# Interface mutations in a nanobody against a methyltransferase DNA-binding domain protein

The site posed a problem of mixed chemistry: aromatic and aliphatic side chains on helices lay among charged residues and loops with exposed backbone. A binder had to cover the nonpolar surface while compensating polar groups for the water it displaced. The target was a methylated-DNA-[protein]-cysteine S-methyltransferase DNA binding domain-containing protein from Alphaproteobacteria, and the binder was a nanobody (VHH). All structures and binding outcomes were computed, and none was tested experimentally.

Target sequence: MPAGSPFFARIKRDVLAIMASVPPGRLVTFRDIGAHLDVVPRHPAYILATLDPIEAGQVPWHRAVNEAGQLDRPKTDDTGASQRALLEAEGHLIAPDGRILDLAQRLVEVASLPHGIPVQRRPADAPKAPARKRKPAAR

Starting nanobody: EVQLVESGGGLVQPGRSLTLSCAASGFNFEDESMGWYRQAPGKQRELVAAIVDEETLYADSVKGRFTISRDNAKNSIYLQMNSLRPEDTALYYCAAWRLDSIGIYWGQGTQVTVSS

The predicted pose of the binder on its target:
């Protein structure tokens, strides 16, 4: 298992707890998870993309999506149950090109879910980076 | 089109060092998380090291021996592998994760063999 900094270990625990609280038929965005945990959206996306099989069997990783509701189609594929197939089994309406058609009806706010994790803030009151920056390392 | 090209693999003796390189193109390099996976014969592909934003992450089995680094000017990441062991023998893949997706882009891999 990758053992990052203590910062990443804490973030991973919290991302998994948030995902465990997302009910079937509902979705959260990487951006909202990141905003709740005071991290950029790539952290939750990375964590969910890199779960090992035991972890992936324990949380509904498929219920996290981007702001557009566009499911990914990478050129070099991973194998196993697709995010699309899992979402369709939960009643989501998904266009042939991978766009979730009923996204607005499915989204829930991370803060409204019963995971018990309070909204996080940095000590200096620095605002979260709003979106993927043209220079994300510069924050 | 996303392309990841690994280089630097080879045959080395136990205890020696090796540096892998991965040149990336076809996306905004600074926006993506990148890392290294490896797959030994008959085993599952496992994450070895990653750079996500400003953080570096390592598998427990390589922590203290391997160092991942990033050179934005060259659109490249590197894996410095010190104190190599026979157990590090594997096909090493460069990987990239998009900012807003759980999908992974893979390189074709570079073989590292650690043997007496």
């Amino acid at each position: 298992m990758p053992a990052g900094s203590p910062f990443f270990a804490r973030i991973k625990r919290d991302v998994l707890a948030i995902m465990a609280s997302v009910p079937p038929g509902r979705l959260v965005t990487f951006r909202d998870i990141g905003a709740h945990l005071d991290v950029v959206p790539r952290h939750p996306a990375y964590i969910l993309a890199t779960l090992d099989p035991i972890e992936a069997g324990q949380v509904p990783w498929h219920r996290a999506v981007n702001e557009a509701g566009q499911l990914d189609r990478p050129k070099t594929d991973d194998t196993g149950a697709s995010q699309r197939a899992l979402l369709e089994a939960e009643g989501h309406l998904i266009a042939p090109d991978g766009r979730i058609l009923d996204l607005a009806q499915r989204l829930v706010e991370v803060a409204s879910l019963p995971h018990g994790i309070p909204v996080q803030r940095r000590p200096a009151d620095a605002p979260k980076a709003p979106a993927r920056k043209r220079k994300p390392a510069a924050r | 089109e996303v392309q990841l090209v690994e280089s630097g693999g080879g045959l080395v003796q136990p205890g020696r060092s090796l540096t892998l390189s991965c040149a990336a193109s076809g996306f905004n390099f600074e926006d993506e998380s990148m890392g290294w996976y490896r797959q030994a014969p008959g085993k599952q592909r496992e994450l070895v090291a990653a750079i996500v934003d400003e953080e570096t992450l390592y598998a427990d089995s390589v922590k203290g021996r391997f160092t991942i680094s990033r050179d934005n000017a060259k659109n490249s990441i590197y894996l410095q592998m010190n104190s190599l062991r026979p157990e590090d023998t594997a096909l090493y893949y460069c990987a990239a994760w998009r900012l807003d997706s759980i999908g992974i882009y893979w390189g074709q891999g570079t073989q590292v063999t650690v043997s007496s």

Nanobody residues were numbered sequentially, without an antibody numbering scheme. Each design was made from, and compared with, the best sequence up to that point, termed the template.

(1) Introducing D53E+D100M+G103V gave a large decline in predicted binding. In the template, D53 of CDR2 lay against target V40, while the backbones of CDR3 residues D100 and G103 hydrogen-bonded to target N66 and D72, respectively. The variant could not be placed reliably on the target, and no single mutation could be blamed.

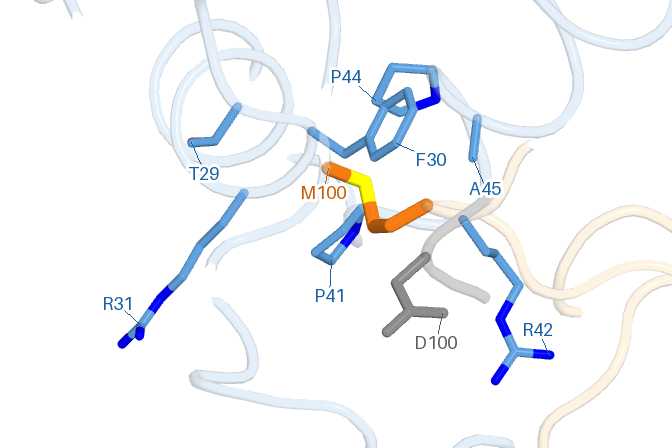
D100M, overlaid on the template's pose near target F30, R31 and R42, with the old side chain gray, the new one orange and target residues blue. Here and below, any dashes link polar atoms that lie close in one sampled model; only those that persist from model to model count as bonds in the text.

(2) I102H was predicted to be strongly detrimental to binding. I102 of CDR3 had occupied a largely hydrophobic pocket formed by target F30, L48, A49, W61 and Q83. No dependable complex emerged with histidine, whose flat, polar ring may have fitted this pocket poorly.

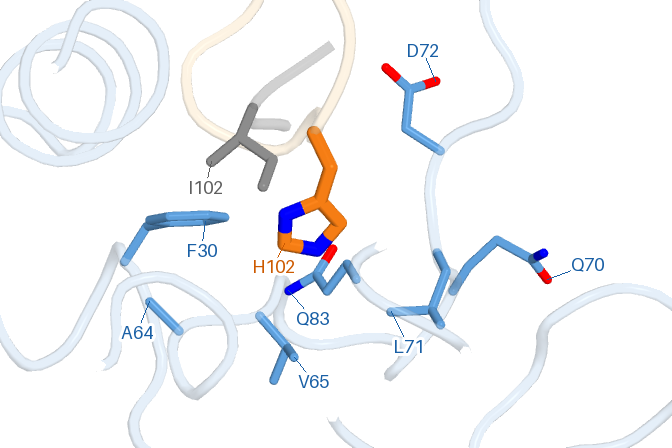
I102H, overlaid on the template's pose near target F30, V65 and Q83.

(3) Within the binder, I102N sharply decreased the computed affinity. It put a polar amide where isoleucine had met the same pocket, and the binding mode became uncertain. The starting interface apparently could not absorb the loss of this nonpolar packing.

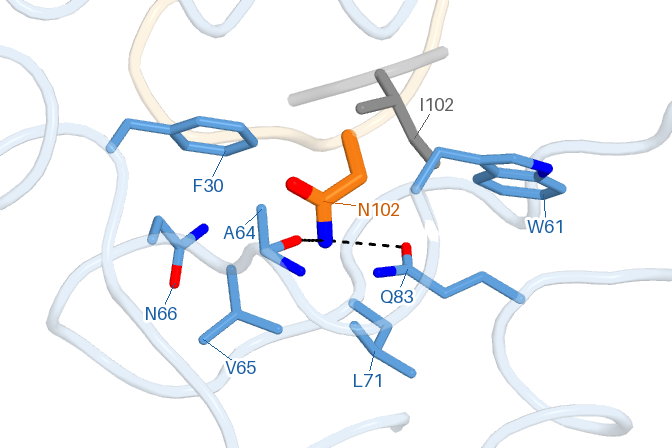
I102N with target F30, W61, N66 and Q83.

(4) The affinity of the E30R+V52I+R98P variant was estimated to be far lower than that of the template. V52 of CDR2 had nestled among target F8, R42, H43 and Y46, whereas E30 of CDR1 and R98 of CDR3 only grazed the target. Crowding by isoleucine or distortion of CDR3 by proline was plausible, but the mutations were not separated and gave no trustworthy structure.

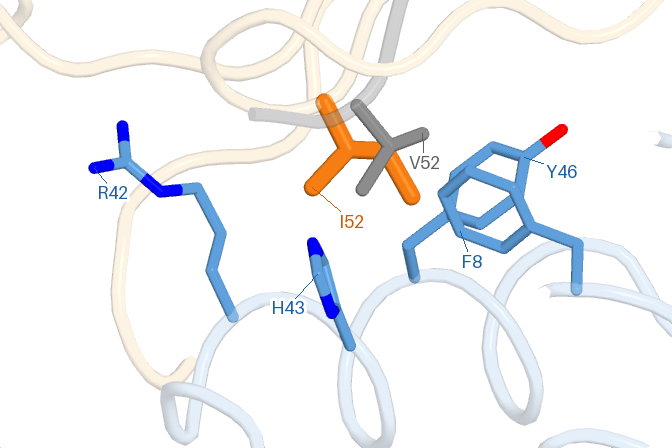
V52I with target F8, R42, H43 and Y46.

(5) With G103R, the binder was predicted to bind much less tightly. G103 had hydrogen-bonded through its backbone to target D72, and the variant found no well-defined position. Together with design 1, which included valine here, this suggested that the loop needed the small size or backbone freedom of glycine.

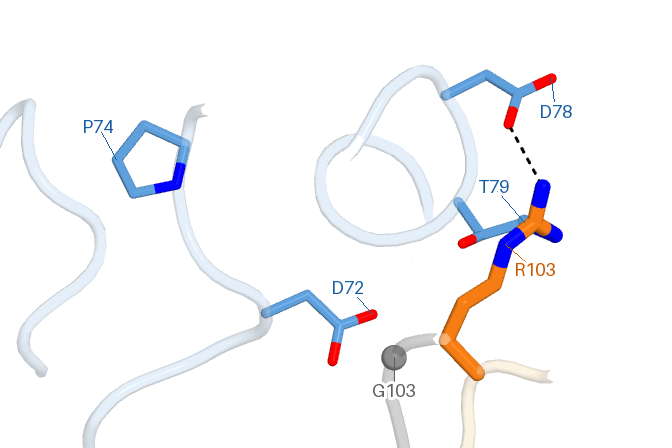
G103R with target D72, P74, D78 and T79.

(6) Introducing L57D gave a large improvement in predicted binding. L57 of CDR2 had rested against target G4, F8 and Y46. Aspartate kept these contacts and added hydrogen bonds to target Y46 and the backbone of target S5, although framework L47 lost contact with target P2. The short carboxylate probably satisfied polar groups that leucine could only cover. This design became the template.

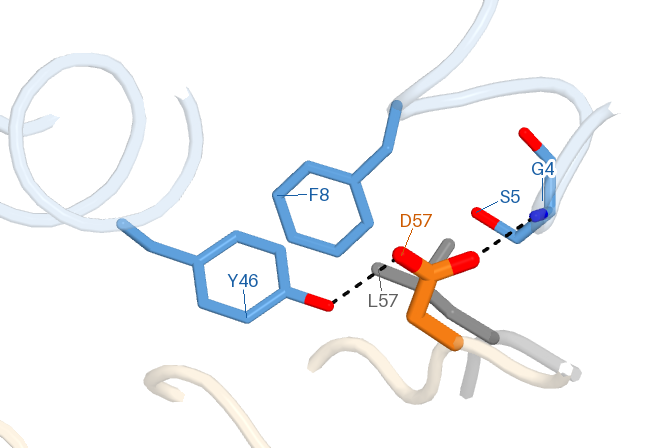
L57D with target G4, S5, F8 and Y46.

(7) D57Y was expected to be highly detrimental to binding relative to the new template. It removed the carboxylate that had bonded to target S5 and Y46, and no reliable complex was obtained. The aromatic ring was probably too bulky for the space beside target F8.

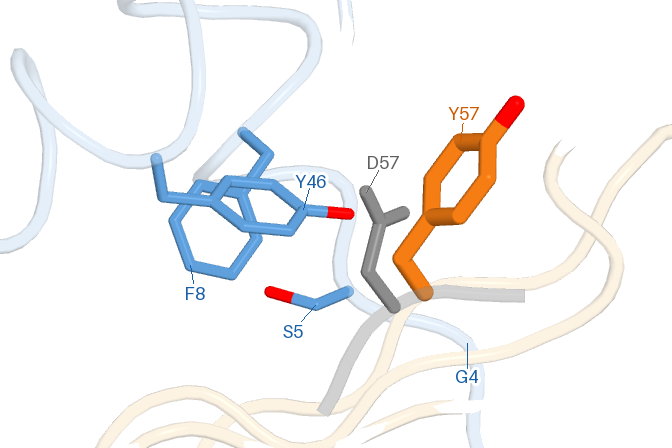
D57Y with target G4, S5, F8 and Y46.

(8) The D53Y+I102N+Y105L change left the computed affinity essentially unaltered. The binder shifted on the target, and N102 exchanged the pocket packing of isoleucine for a hydrogen bond to target Q83. Y53 kept contact with target V40 but not R42, and position 105 remained marginal. Binder W97 and L99 gained contacts with target A49 and F30, respectively, while binder I104 left A49. The contrast with design 3 indicated that the cost of I102N depended on context, perhaps on D57 or the accompanying mutations. The template was kept.

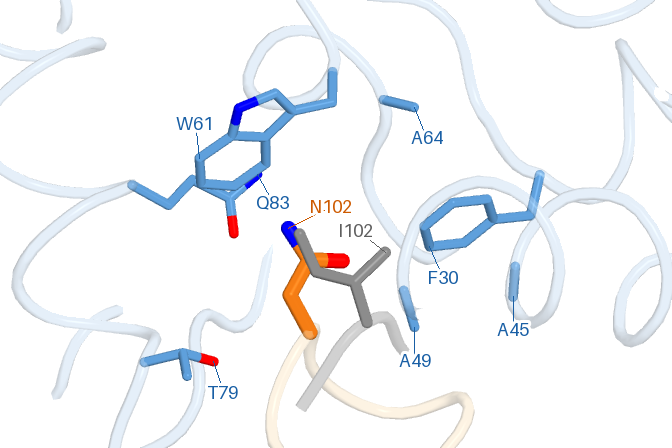
I102N with target F30, A49, W61 and Q83.

(9) The affinity of the I104T variant was estimated to be higher than that of the template. This CDR3 position gave up packing against target A49 and formed a backbone hydrogen bond to target D77. Elsewhere, binder W97 reached A49, binder Y105 hydrogen-bonded to target D72, and binder E1 formed a salt bridge with target K75. The smaller, more polar threonine may have let CDR3 settle against this target loop. I104T was carried forward with L57D.

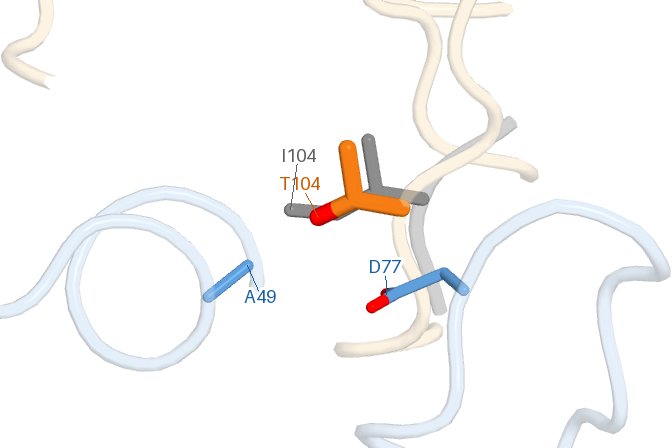
I104T with target A49 and D77.

(10) With E30I, the binder was predicted to bind about as tightly as the template. E30 had only brushed target R42, and isoleucine made no persistent contact, consistent with a peripheral position. The salt bridge from binder E1 to target K75 and the backbone hydrogen bond from binder W106 to target T76 disappeared without evident cost. The mutation was not retained.

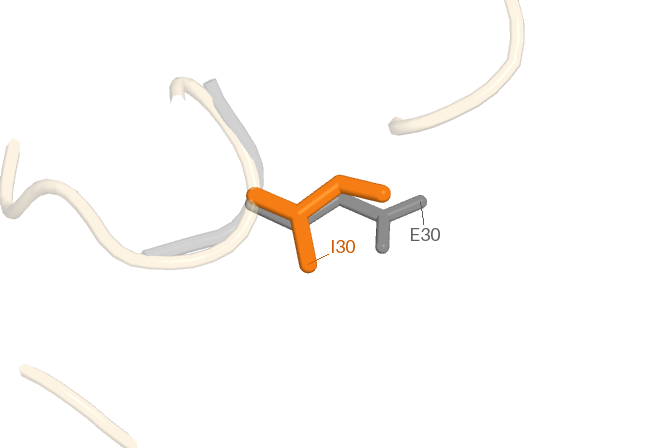
E30I, with no target residue close enough to be drawn.

(11) Introducing T56L produced no appreciable shift in predicted binding. Both side chains at this CDR2 position merely skirted target S5 and F8, so the added hydrophobic surface presumably had little to cover. The template was unchanged.

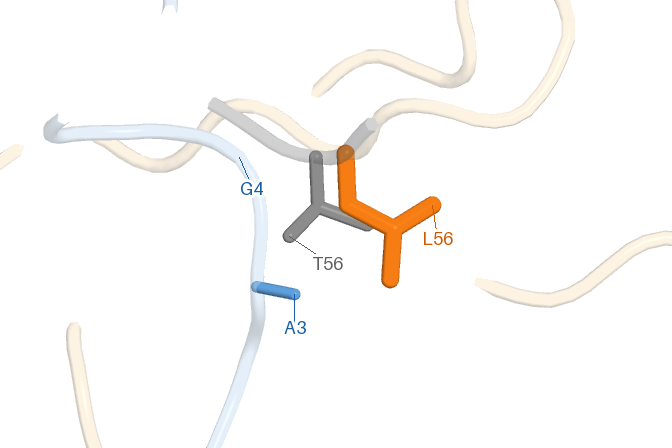
T56L with target A3 and G4.

(12) S33K+D57E+S101R was predicted to be severely detrimental to binding. Binder D57 and S101 had hydrogen-bonded to target Y46 and D72, respectively, and S33 of CDR1 lay at the edge of target R42. The variant could not be positioned with confidence. Longer side chains may have disrupted those bonds, or lysine may have been repelled by R42, but these effects could not be distinguished.

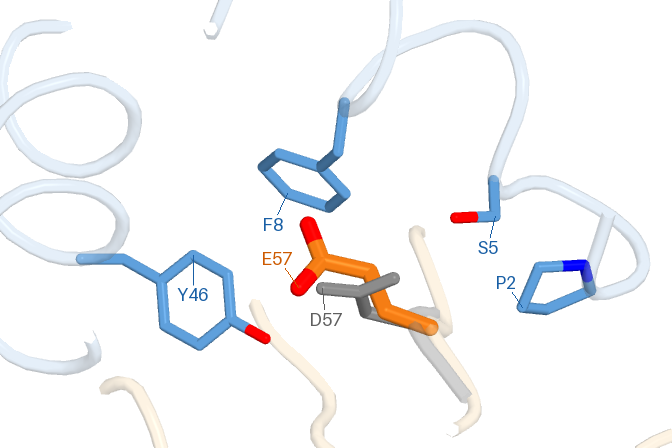
D57E, overlaid on the template's pose near target P2, S5, F8 and Y46.

(13) Within the binder, E55F did not appreciably alter the modelled affinity. Phenylalanine kept the contacts of this CDR2 position with target F7 and F8 and also reached H43. Binder D53 gained a salt bridge to target R42 and a hydrogen bond to H43, and binder I102 met target K75. However, binder V52 lost H43 and binder E1 lost K75, so gains and losses may have cancelled. The mutation was not adopted.

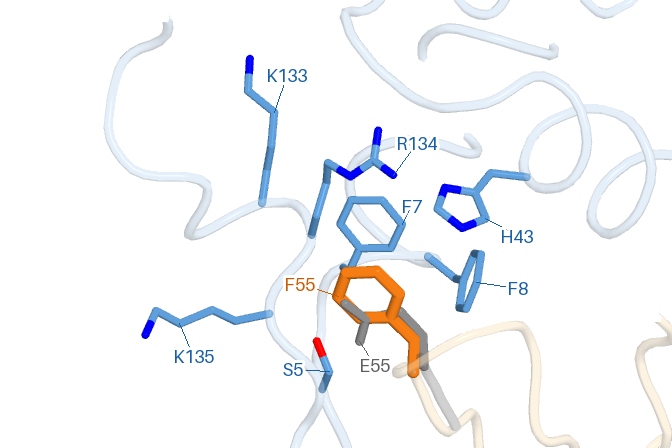
E55F with target F7, F8, H43 and R134.

(14) The affinity of the E32L+E55I+L99A variant was estimated to exceed that of the template. Each position kept its partners: L32 of CDR1 grazed target R42, I55 lay against target F7 and F8, and A99 of CDR3 contacted R42. Binder D53 gained a salt bridge to R42 and binder D57 packed against target S5, while binder D31 lost its backbone hydrogen bond to R42 and binder V52 left target H43. Isoleucine may have suited the aromatic patch, although design 13 showed that hydrophobicity there was not sufficient. No mutation could be credited alone, and all three entered the template.

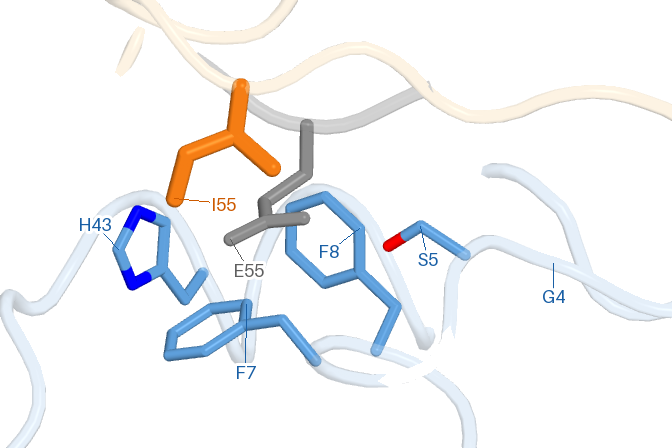
E55I with target S5, F7, F8 and H43.

(15) With Y58F, the binder was expected to bind about as tightly as before. Y58 of CDR2 had made only glancing contact with target A3, G4 and S5, and F58 formed a main-chain hydrogen bond with the backbone of G4. The tyrosine hydroxyl therefore seemed to contribute little. The template was kept.

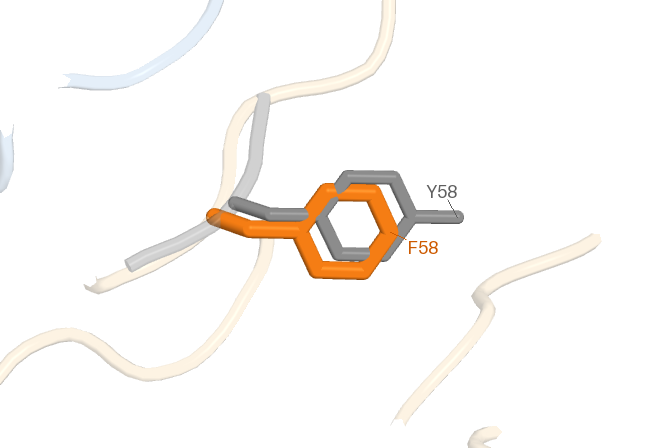
Y58F, with no target residue close enough to be drawn.

(16) Introducing D31R+D57E+S101I gave a steep decline in predicted binding. In the template, D31 formed a salt bridge with target R134, D57 hydrogen-bonded to target S5 and Y46, and S101 hydrogen-bonded to target D72. No credible complex was obtained, and the charge reversal, the longer acid or the lost hydroxyl could each have been responsible. As in design 12, positions 57 and 101 changed together, leaving their separate roles unresolved.

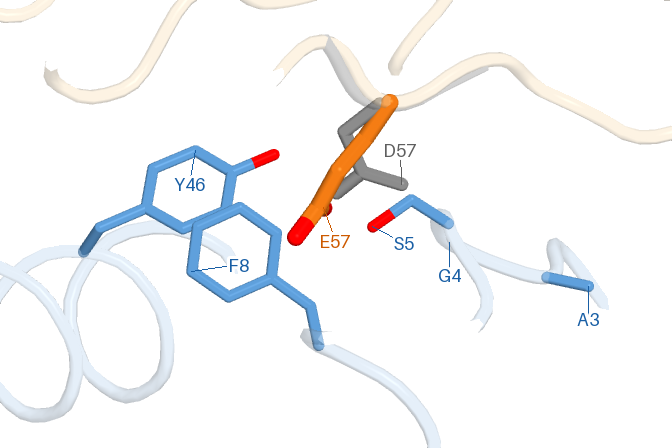
D57E, overlaid on the template's pose near target G4, S5, F8 and Y46.

The best overall was design 14, which carried E32L+E55I+L57D+L99A+I104T. Its interface was modelled with confidence, and it was predicted to bind far better than the starting nanobody.

Final sequence: EVQLVESGGGLVQPGRSLTLSCAASGFNFEDLSMGWYRQAPGKQRELVAAIVDEITDYADSVKGRFTISRDNAKNSIYLQMNSLRPEDTALYYCAAWRADSIGTYWGQGTQVTVSS

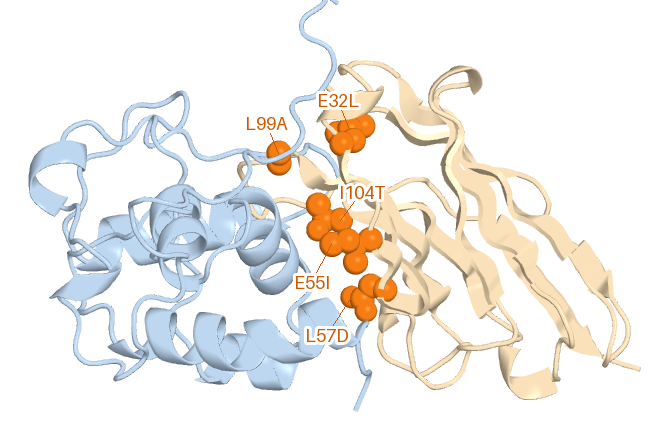
The final complex, with the target pale blue, the binder pale orange and side chains that differ from the start shown as orange spheres.

The predictions favored an interface carried mainly by CDR2 and CDR3. The clearest preference in CDR2 was for aspartate at 57, hydrogen-bonded to target Y46 and the S5 backbone. Around it, the best design placed nonpolar V52 and I55 on the aromatic patch of target F7, F8 and Y46, and paired D53 and CDR1 residue D31 with target R42 and R134, respectively. In CDR3, the predictions favored isoleucine at 102 in the pocket around target F30 and W61, glycine at 103 and threonine at 104. Binder W97 covered target Y46, A49 and T50, while binder S101 and Y105 hydrogen-bonded to target D72.

The predictions disfavored tyrosine at binder position 57, arginine at 103 and polar residues at 102, although asparagine was tolerated there in one shifted complex. Combinations pairing glutamate at 57 with a bulky residue at 101 also fared poorly. The single substitutions tried at binder positions 30, 55, 56 and 58 made little predicted difference.